Mutations in a minibinder against an Anaerococcus conserved domain protein

The starting design is a helical minibinder of 79 residues, directed at a conserved domain protein from Anaerococcus. All structures and binding effects described here are computed, not measured in a laboratory.

Target sequence: MYKEGYGNIPNKDKIIDYLEKAYENNPGKWIAKAWRMGQIAEKMAEDLELDSDIAFACASLARLSDGYEEGFKGNICAYEILRADSYFFPARISLTRSFPIKDINYCVNDLNISVKEKEFIDNFLYKYPYTAYDYLIQYLDFLVGREDLSLDRLNDLDHPHSKEISSKIYDLDDYFTKKLEKPIETYMPKTKRYKFPYRLFPKDK

Starting design: GIQEDLANADELSKEQIVDLFERVNAAKDSMTFDELARAHKVLSRLVEKTWPKNIKQSDELYPLWVKIFESNPDFMDAL

Folding the sequences together gives this model.
């Protein structure tokens, strides 16, 4: 799907293909969180008057990294995969989701990359402005738990700048909850537990 | 002009900001690298600055930002 200013955005079938391939490489509960983030982002975008297709794609693919590498090296893997298929905006989100503050030292996950990769990221953060979708995905990455919507995991953030990072995420929470004007829990999928669509797990097996 | 509005970007109305983006887009092929780099810094900040006050305007401005800068790969590569 082409979106003016955002380029080509993968549809849900293509997103499922990315997530299933990543799951085959590294099975885990991360895939359920990825899909849940997409569903929540899609619903929030409707009420924020943002494009729900862009929001779904960026949020569901934000955790594609977990299928490949630990730490920020996984974010770079996701970036390269998506960029190779010309999904440039979701690819950018794979990098920016870890930087609620635009500073290489504020990466929320382990910055386990080479000096050359750090130089690329530092320059990347300078070149590209954050959009509403960057902020939304950064927020959801902390908000969306296994069974709830909560920022309590910020209390466990092991980071030298955890106070500043947490403060930024609480600013995002204040903004989005005020703008949405609904209890945040209404955006959680209606089932008690969410499962990823079963293309990897045939019914006969 | 463009340079005066870039210098005073914080004082511009929503409509004047959109107009500024459109005028930069129209003039970009005649601007020097330094003029484009200054515009890039200001216009990128304007896209981001509408957070948290006006999420809709950020979404409106970003496509214009893309037209100016991402349509110019030589500038982006040199930046």
């Amino acid at each position: 799907m082409y979106k003016e200013g955002y380029g080509n955005i993968p549809n849900k079938d293509k997103i499922i293909d990315y997530l299933e391939k990543a799951y085959e490489n590294n099975p885990g509960k991360w895939i359920a969180k990825a899909w849940r983030m997409g569903q929540i982002a899609e619903k929030m975008a409707e009420d924020l008057e943002l494009d729900s297709d862009i929001a779904f794609a960026c949020a569901s693919l934000a955790r594609l990294s977990d299928g490949y590498e630990e730490g920020f090296k996984g974010n770079i893997c996701a970036y390269e995969i998506l960029r190779a298929d010309s999904y440039f905006f979701p690819a950018r989100i794979s990098l920016t989701r870890s930087f609620p503050i635009k500073d290489i030292n504020y990466c929320v996950n382990d910055l386990n990359i080479s000096v050359k990769e750090k130089e690329f990221i530092d320059n990347f953060l300078y070149k590209y402005p954050y959009t509403a979708y960057d902020y939304l995905i950064q927020y959801l990455d902390f908000l969306v738990g296994r069974e709830d919507l909560s920022l309590d995991r910020l209390n466990d953030l092991d980071h030298p700048h955890s106070k500043e990072i947490s403060s930024k995420i609480y600013d995002l929470d204040d903004y989005f909850t005020k703008k949405l004007e609904k209890p945040i829990e209404t955006y959680m999928p209606k089932t008690k537990r969410y499962k990823f669509p079963y293309r990897l797990f045939p019914k006969d097996k | 002009g463009i340079q005066e509005d870039l210098a005073n970007a914080d004082e511009l109305s929503k409509e004047q900001i959109v107009d500024l983006f459109e005028r930069v887009n129209a003039a970009k092929d005649s601007m020097t690298f330094d003029e484009l780099a200054r515009a890039h810094k200001v216009l990128s900040r304007l896209v981001e600055k509408t957070w948290p006050k006006n999420i809709k305007q950020s979404d409106e401005l970003y496509p214009l930002w893309v037209k100016i800068f991402e349509s110019n790969p030589d500038f982006m590569d040199a930046l």

The binder sits mainly on its third and fourth helices. In helix 3, S44, V47 and E48 gather around the target's loop residue P129. Binder E48 also forms a salt bridge with target K102 and a hydrogen bond to the backbone of target Y130. In helix 4, Y62 lies against target Y6, F89, P129 and T131. This design is the first parent sequence, and a candidate replaces its parent only by ranking higher.

Does E48R+K56R+E70R reduce the binder's affinity for the target?

Result: Yes, predicted affinity falls sharply. The candidate cannot be placed reliably, so its contacts are unknown. E48R puts a positive charge where the binder paired with target K102, making repulsion plausible, though the other mutations may contribute.

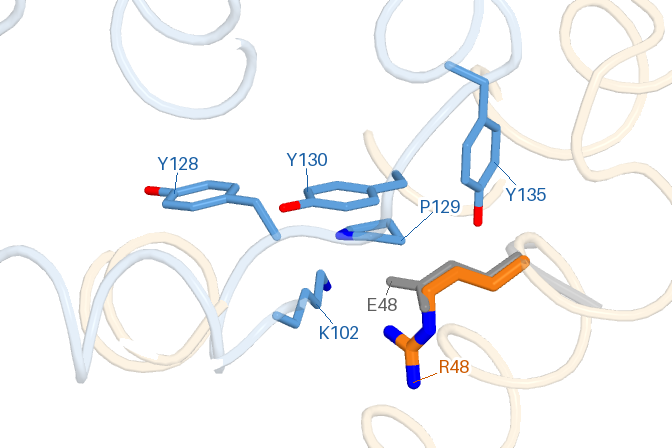
E48R is overlaid on the parent's pose near target K102 and Y130, with the old side chain gray, the new one orange and target residues blue. Each close-up shows one of several predicted models, with close polar atoms joined by dashes; the text goes by what most predictions agree on, which may be fewer bonds.

Does the E48Q+Y62D+K67R candidate bind less well than the parent sequence?

Result: Yes, it is predicted to bind far less well. Neutral Q48 loses the links to target K102 and Y130, D62 keeps only target T131 of the tyrosine's partners, and R67 loses the salt bridge to target E4. The binder shifts, and the damage cannot be assigned to one mutation.

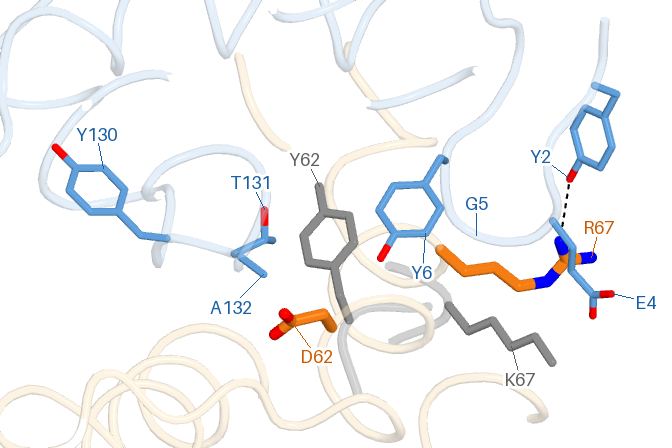
Y62D+K67R is shown with target E4, G5, Y6 and T131.

Does H40F+E48D+D59L compromise recognition of the target?

Result: Yes, modelled recognition is severely compromised. D48 keeps the salt bridge, but F40 loses the hydrogen bond to the backbone of target K127, and L59 loses the one to target Y6. Neither nonpolar side chain can form such bonds, which may explain the decline.

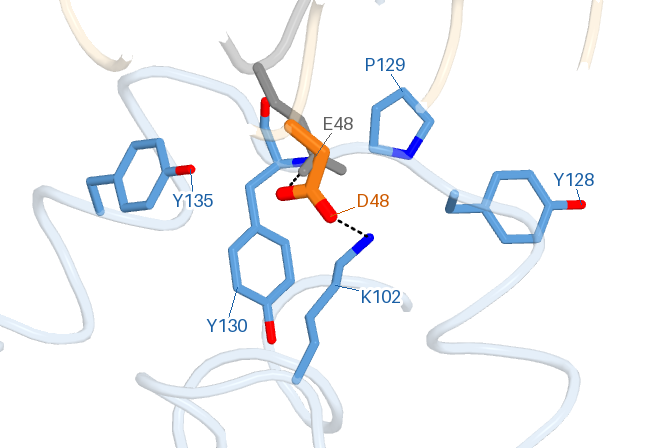
E48D is shown with target K102, P129 and Y130.

Does K53E+S58A+D59K lower affinity for the target?

Result: Yes, computed affinity drops steeply. A58 gains contact with target T131, but E53 has no lasting partner, and K59 gives up the hydrogen bond to target Y6 while only grazing target E49. The binder also moves. Losing D59 is again a suspect, although it is not tested alone.

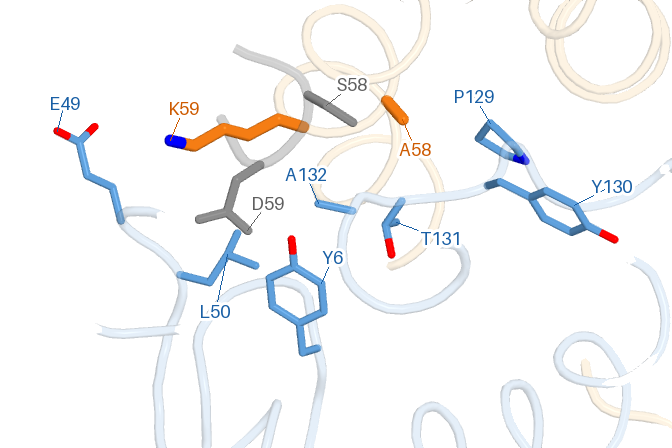
S58A+D59K is shown with target Y6, E49 and T131.

Does the E48D candidate bind less well than the parent sequence?

Result: No, it is predicted to bind about as well. The shorter aspartate still reaches target K102 and the Y130 backbone, suggesting that the acidic group matters more than side chain length. Binder K56 loses its salt bridge to target E49 at no evident cost. The parent sequence stays unchanged.

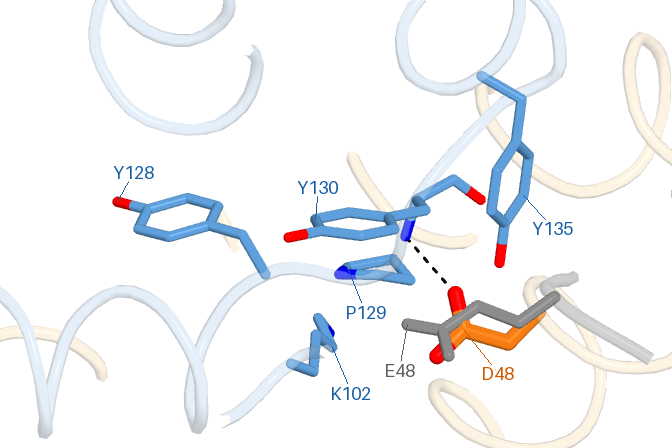
E48D appears beside target K102, Y130 and Y135.

Does P52Y+D59F+L79T impair recognition of the target?

Result: Yes, predicted recognition is much poorer. In the parent, P52 touches target Y175, D59 bonds to target Y6, and the terminal L79 rests on target Y126 and K127. No dependable arrangement emerges for the candidate, so contacts cannot show which change matters.

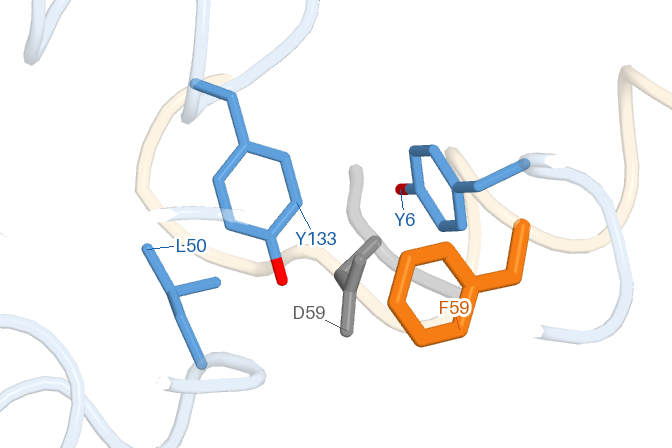
D59F is overlaid on the parent's pose near target Y6, L50 and Y133.

Does P52D+I55K+K56E reduce the binder's affinity?

Result: Yes, predicted affinity decreases. D52 loses target Y175, while K55 keeps that contact but loses the isoleucine's hold on target L50 and A132. E56 gains a salt bridge with target K179 but lies near the like-charged target E49. Trading nonpolar contacts for charges probably suits this patch poorly.

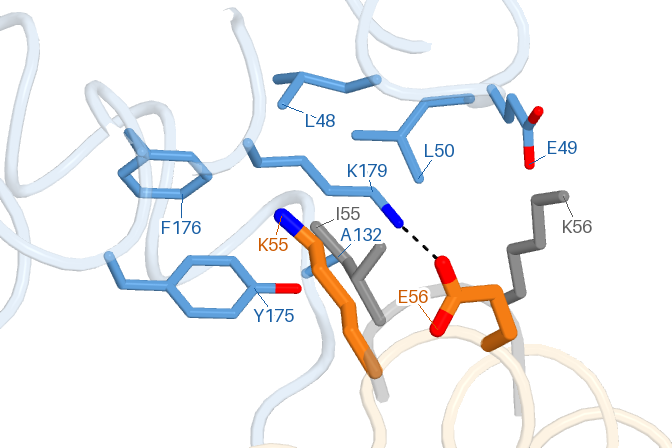
I55K+K56E is shown with target E49, L50, Y175 and K179.

Does the S44F candidate bind more weakly than the parent sequence?

Result: Yes, it is expected to bind far more weakly. The small serine in helix 3 sits against target P129, and with phenylalanine there the binder finds no convincing position. The likely reason is too little room for a ring.

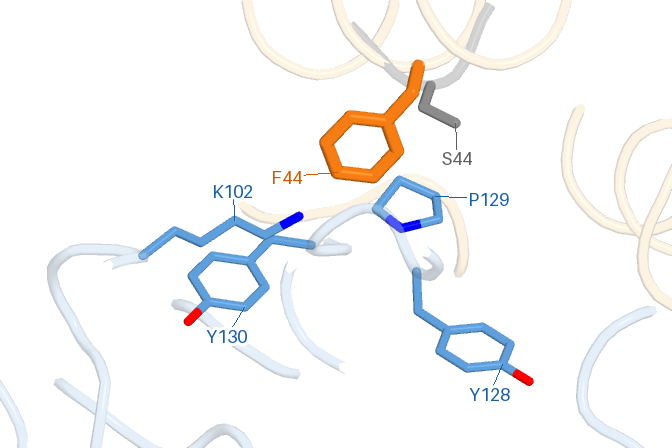
S44F is overlaid on the parent's pose near target Y128, P129 and Y130.

Does E48F+P52F+Y62E compromise recognition?

Result: Yes, modelled recognition suffers greatly. The mutations remove the acid facing target K102, add bulk beside target Y175, and put a charge where a ring met target Y6 and F89. Any of these could hurt, and the complex is too uncertain to tell them apart.

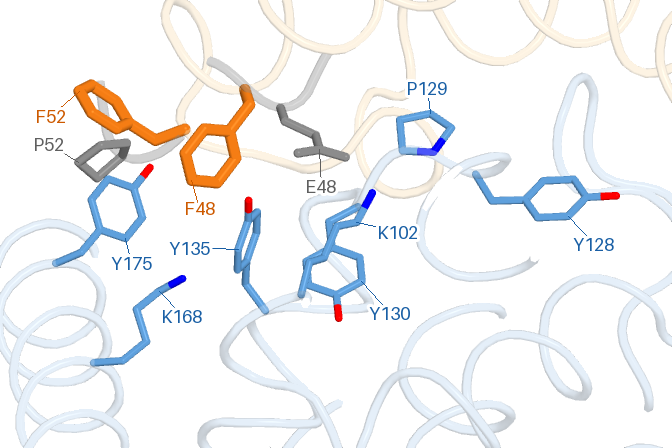
E48F+P52F is overlaid on the parent's pose near target K102, P129 and Y175.

Does Y62F+P63V+W65I reduce affinity for the target?

Result: No, predicted affinity increases, and this candidate becomes the parent sequence. In helix 4, F62 keeps the tyrosine's ring contacts and lies against target R92 instead of hydrogen bonding to it. V63 touches target E4 where proline touched G5. I65 only brushes target P129, whereas tryptophan covered Y128 and P129. The hydroxyl at 62 and the large ring at 65 appear dispensable in this combination, but no single mutation can take the credit.

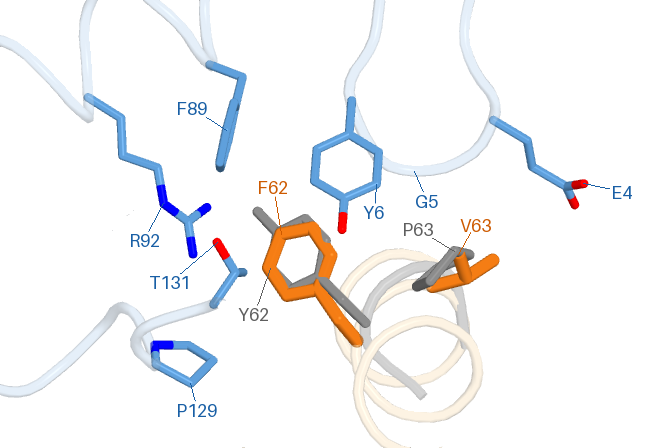
Y62F+P63V is shown with target E4, Y6, F89 and R92.

Does the K56R candidate bind less well than the new parent sequence?

Result: No, its predicted binding is about the same. K56 has no persistent target contact in this parent, and R56 forms a salt bridge with target E49. That pairing seems to add little, perhaps because water competes for the charges. K56 is retained.

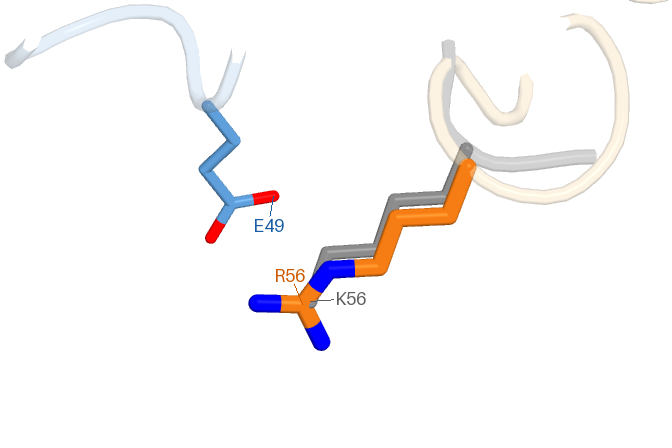
K56R is shown with target E49.

Does E70D compromise recognition of the target?

Result: No, modelled recognition is essentially unaffected. In this parent, E70 of helix 4 forms a salt bridge with target R92 and leans on target Y128. The shorter D70 loses the bridge and scarcely reaches the ring, so neither contact appears critical. The mutation is not carried forward.

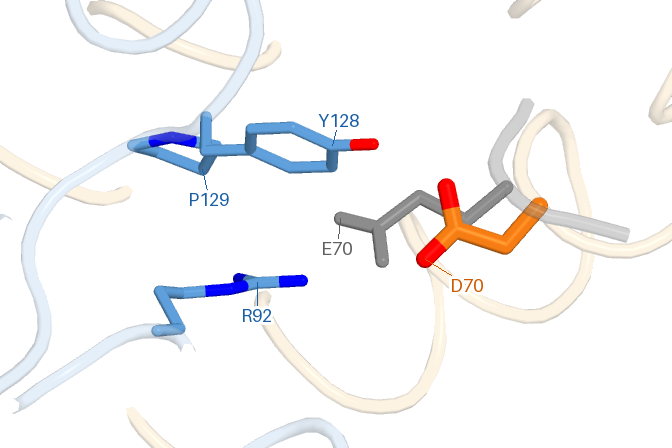
E70D is shown with target R92, Y128 and P129.

Does E48L lower the binder's affinity?

Result: Yes, computed affinity falls sharply, and the binder has no reliable placement. Leucine's side chain can neither pair with target K102 nor accept a hydrogen bond from the target Y130 backbone. Set beside the tolerated E48D, this single mutation argues that position 48 needs an acid.

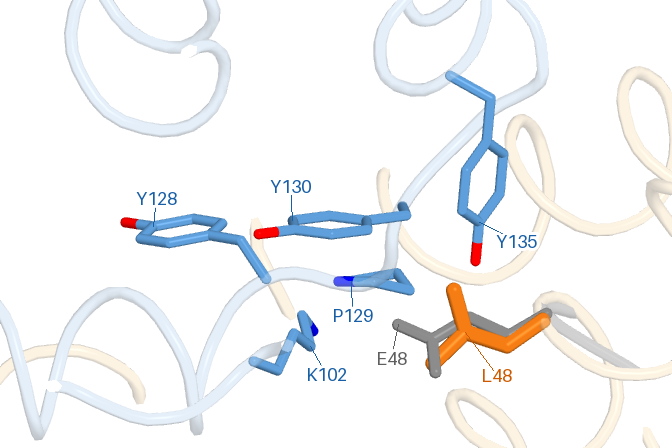
E48L is overlaid on the parent's pose near target K102, P129 and Y130.

Does the E70I candidate bind less well than the parent sequence?

Result: No, it is expected to bind about equally well. I70 keeps contact with target Y128 without the salt bridge to target R92, again suggesting that the bridge is optional. The parent sequence keeps E70.

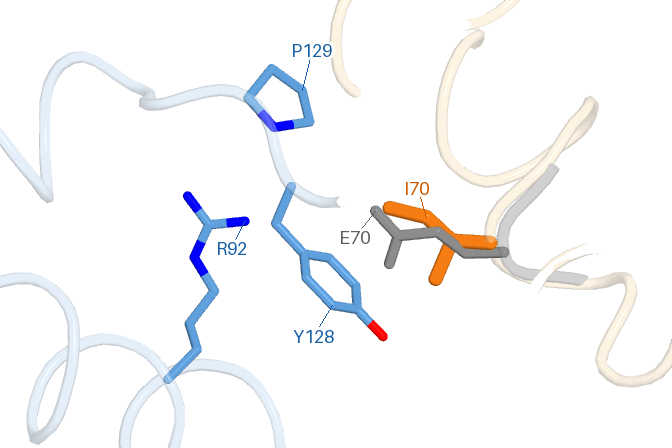
E70I is shown with target R92, Y128 and P129.

Does W51I impair recognition of the target?

Result: No, predicted recognition improves, and the mutation is kept. The helix 3 tryptophan lies against target A132, Y135, L172, Y175 and F176. Isoleucine settles against target T131, A132 and Y135, and its backbone hydrogen bonds to target Y175. Binder D59 and V63 also gain close contact with target Y6 and G5, respectively, so the smaller side chain may let the binder seat more snugly.

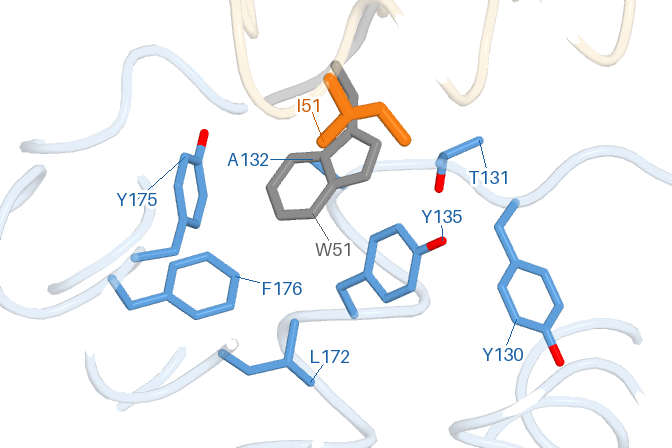
W51I is shown with target T131, A132, Y135 and Y175.

The best design overall carries W51I+Y62F+P63V+W65I. It is predicted to bind far better than the starting design, and its interface is modelled with confidence.

Final design: GIQEDLANADELSKEQIVDLFERVNAAKDSMTFDELARAHKVLSRLVEKTIPKNIKQSDELFVLIVKIFESNPDFMDAL

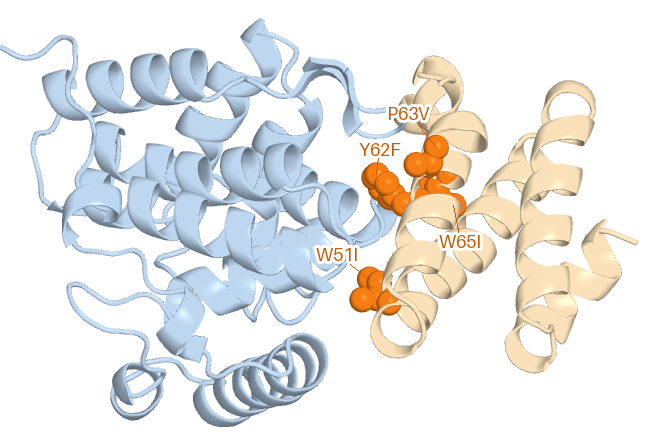
The final complex is shown with the target pale blue, the binder pale orange and the side chains that differ from the start as orange spheres.

For this target, the predictions favor an acid at binder position 48, facing target K102 and the Y130 backbone, and a small residue at 44, against target P129. They favor isoleucine over tryptophan at binder position 51, and phenylalanine at 62 in company with V63 and I65. Binder H40, D59 and the nonpolar I55 look worth keeping, though that evidence comes only from combined mutations. Salt bridges from binder positions 56 and 70 seem to matter little. The predictions argue against bulk at 44, loss of the acid at 48 and, less directly, charges at 55 or 62.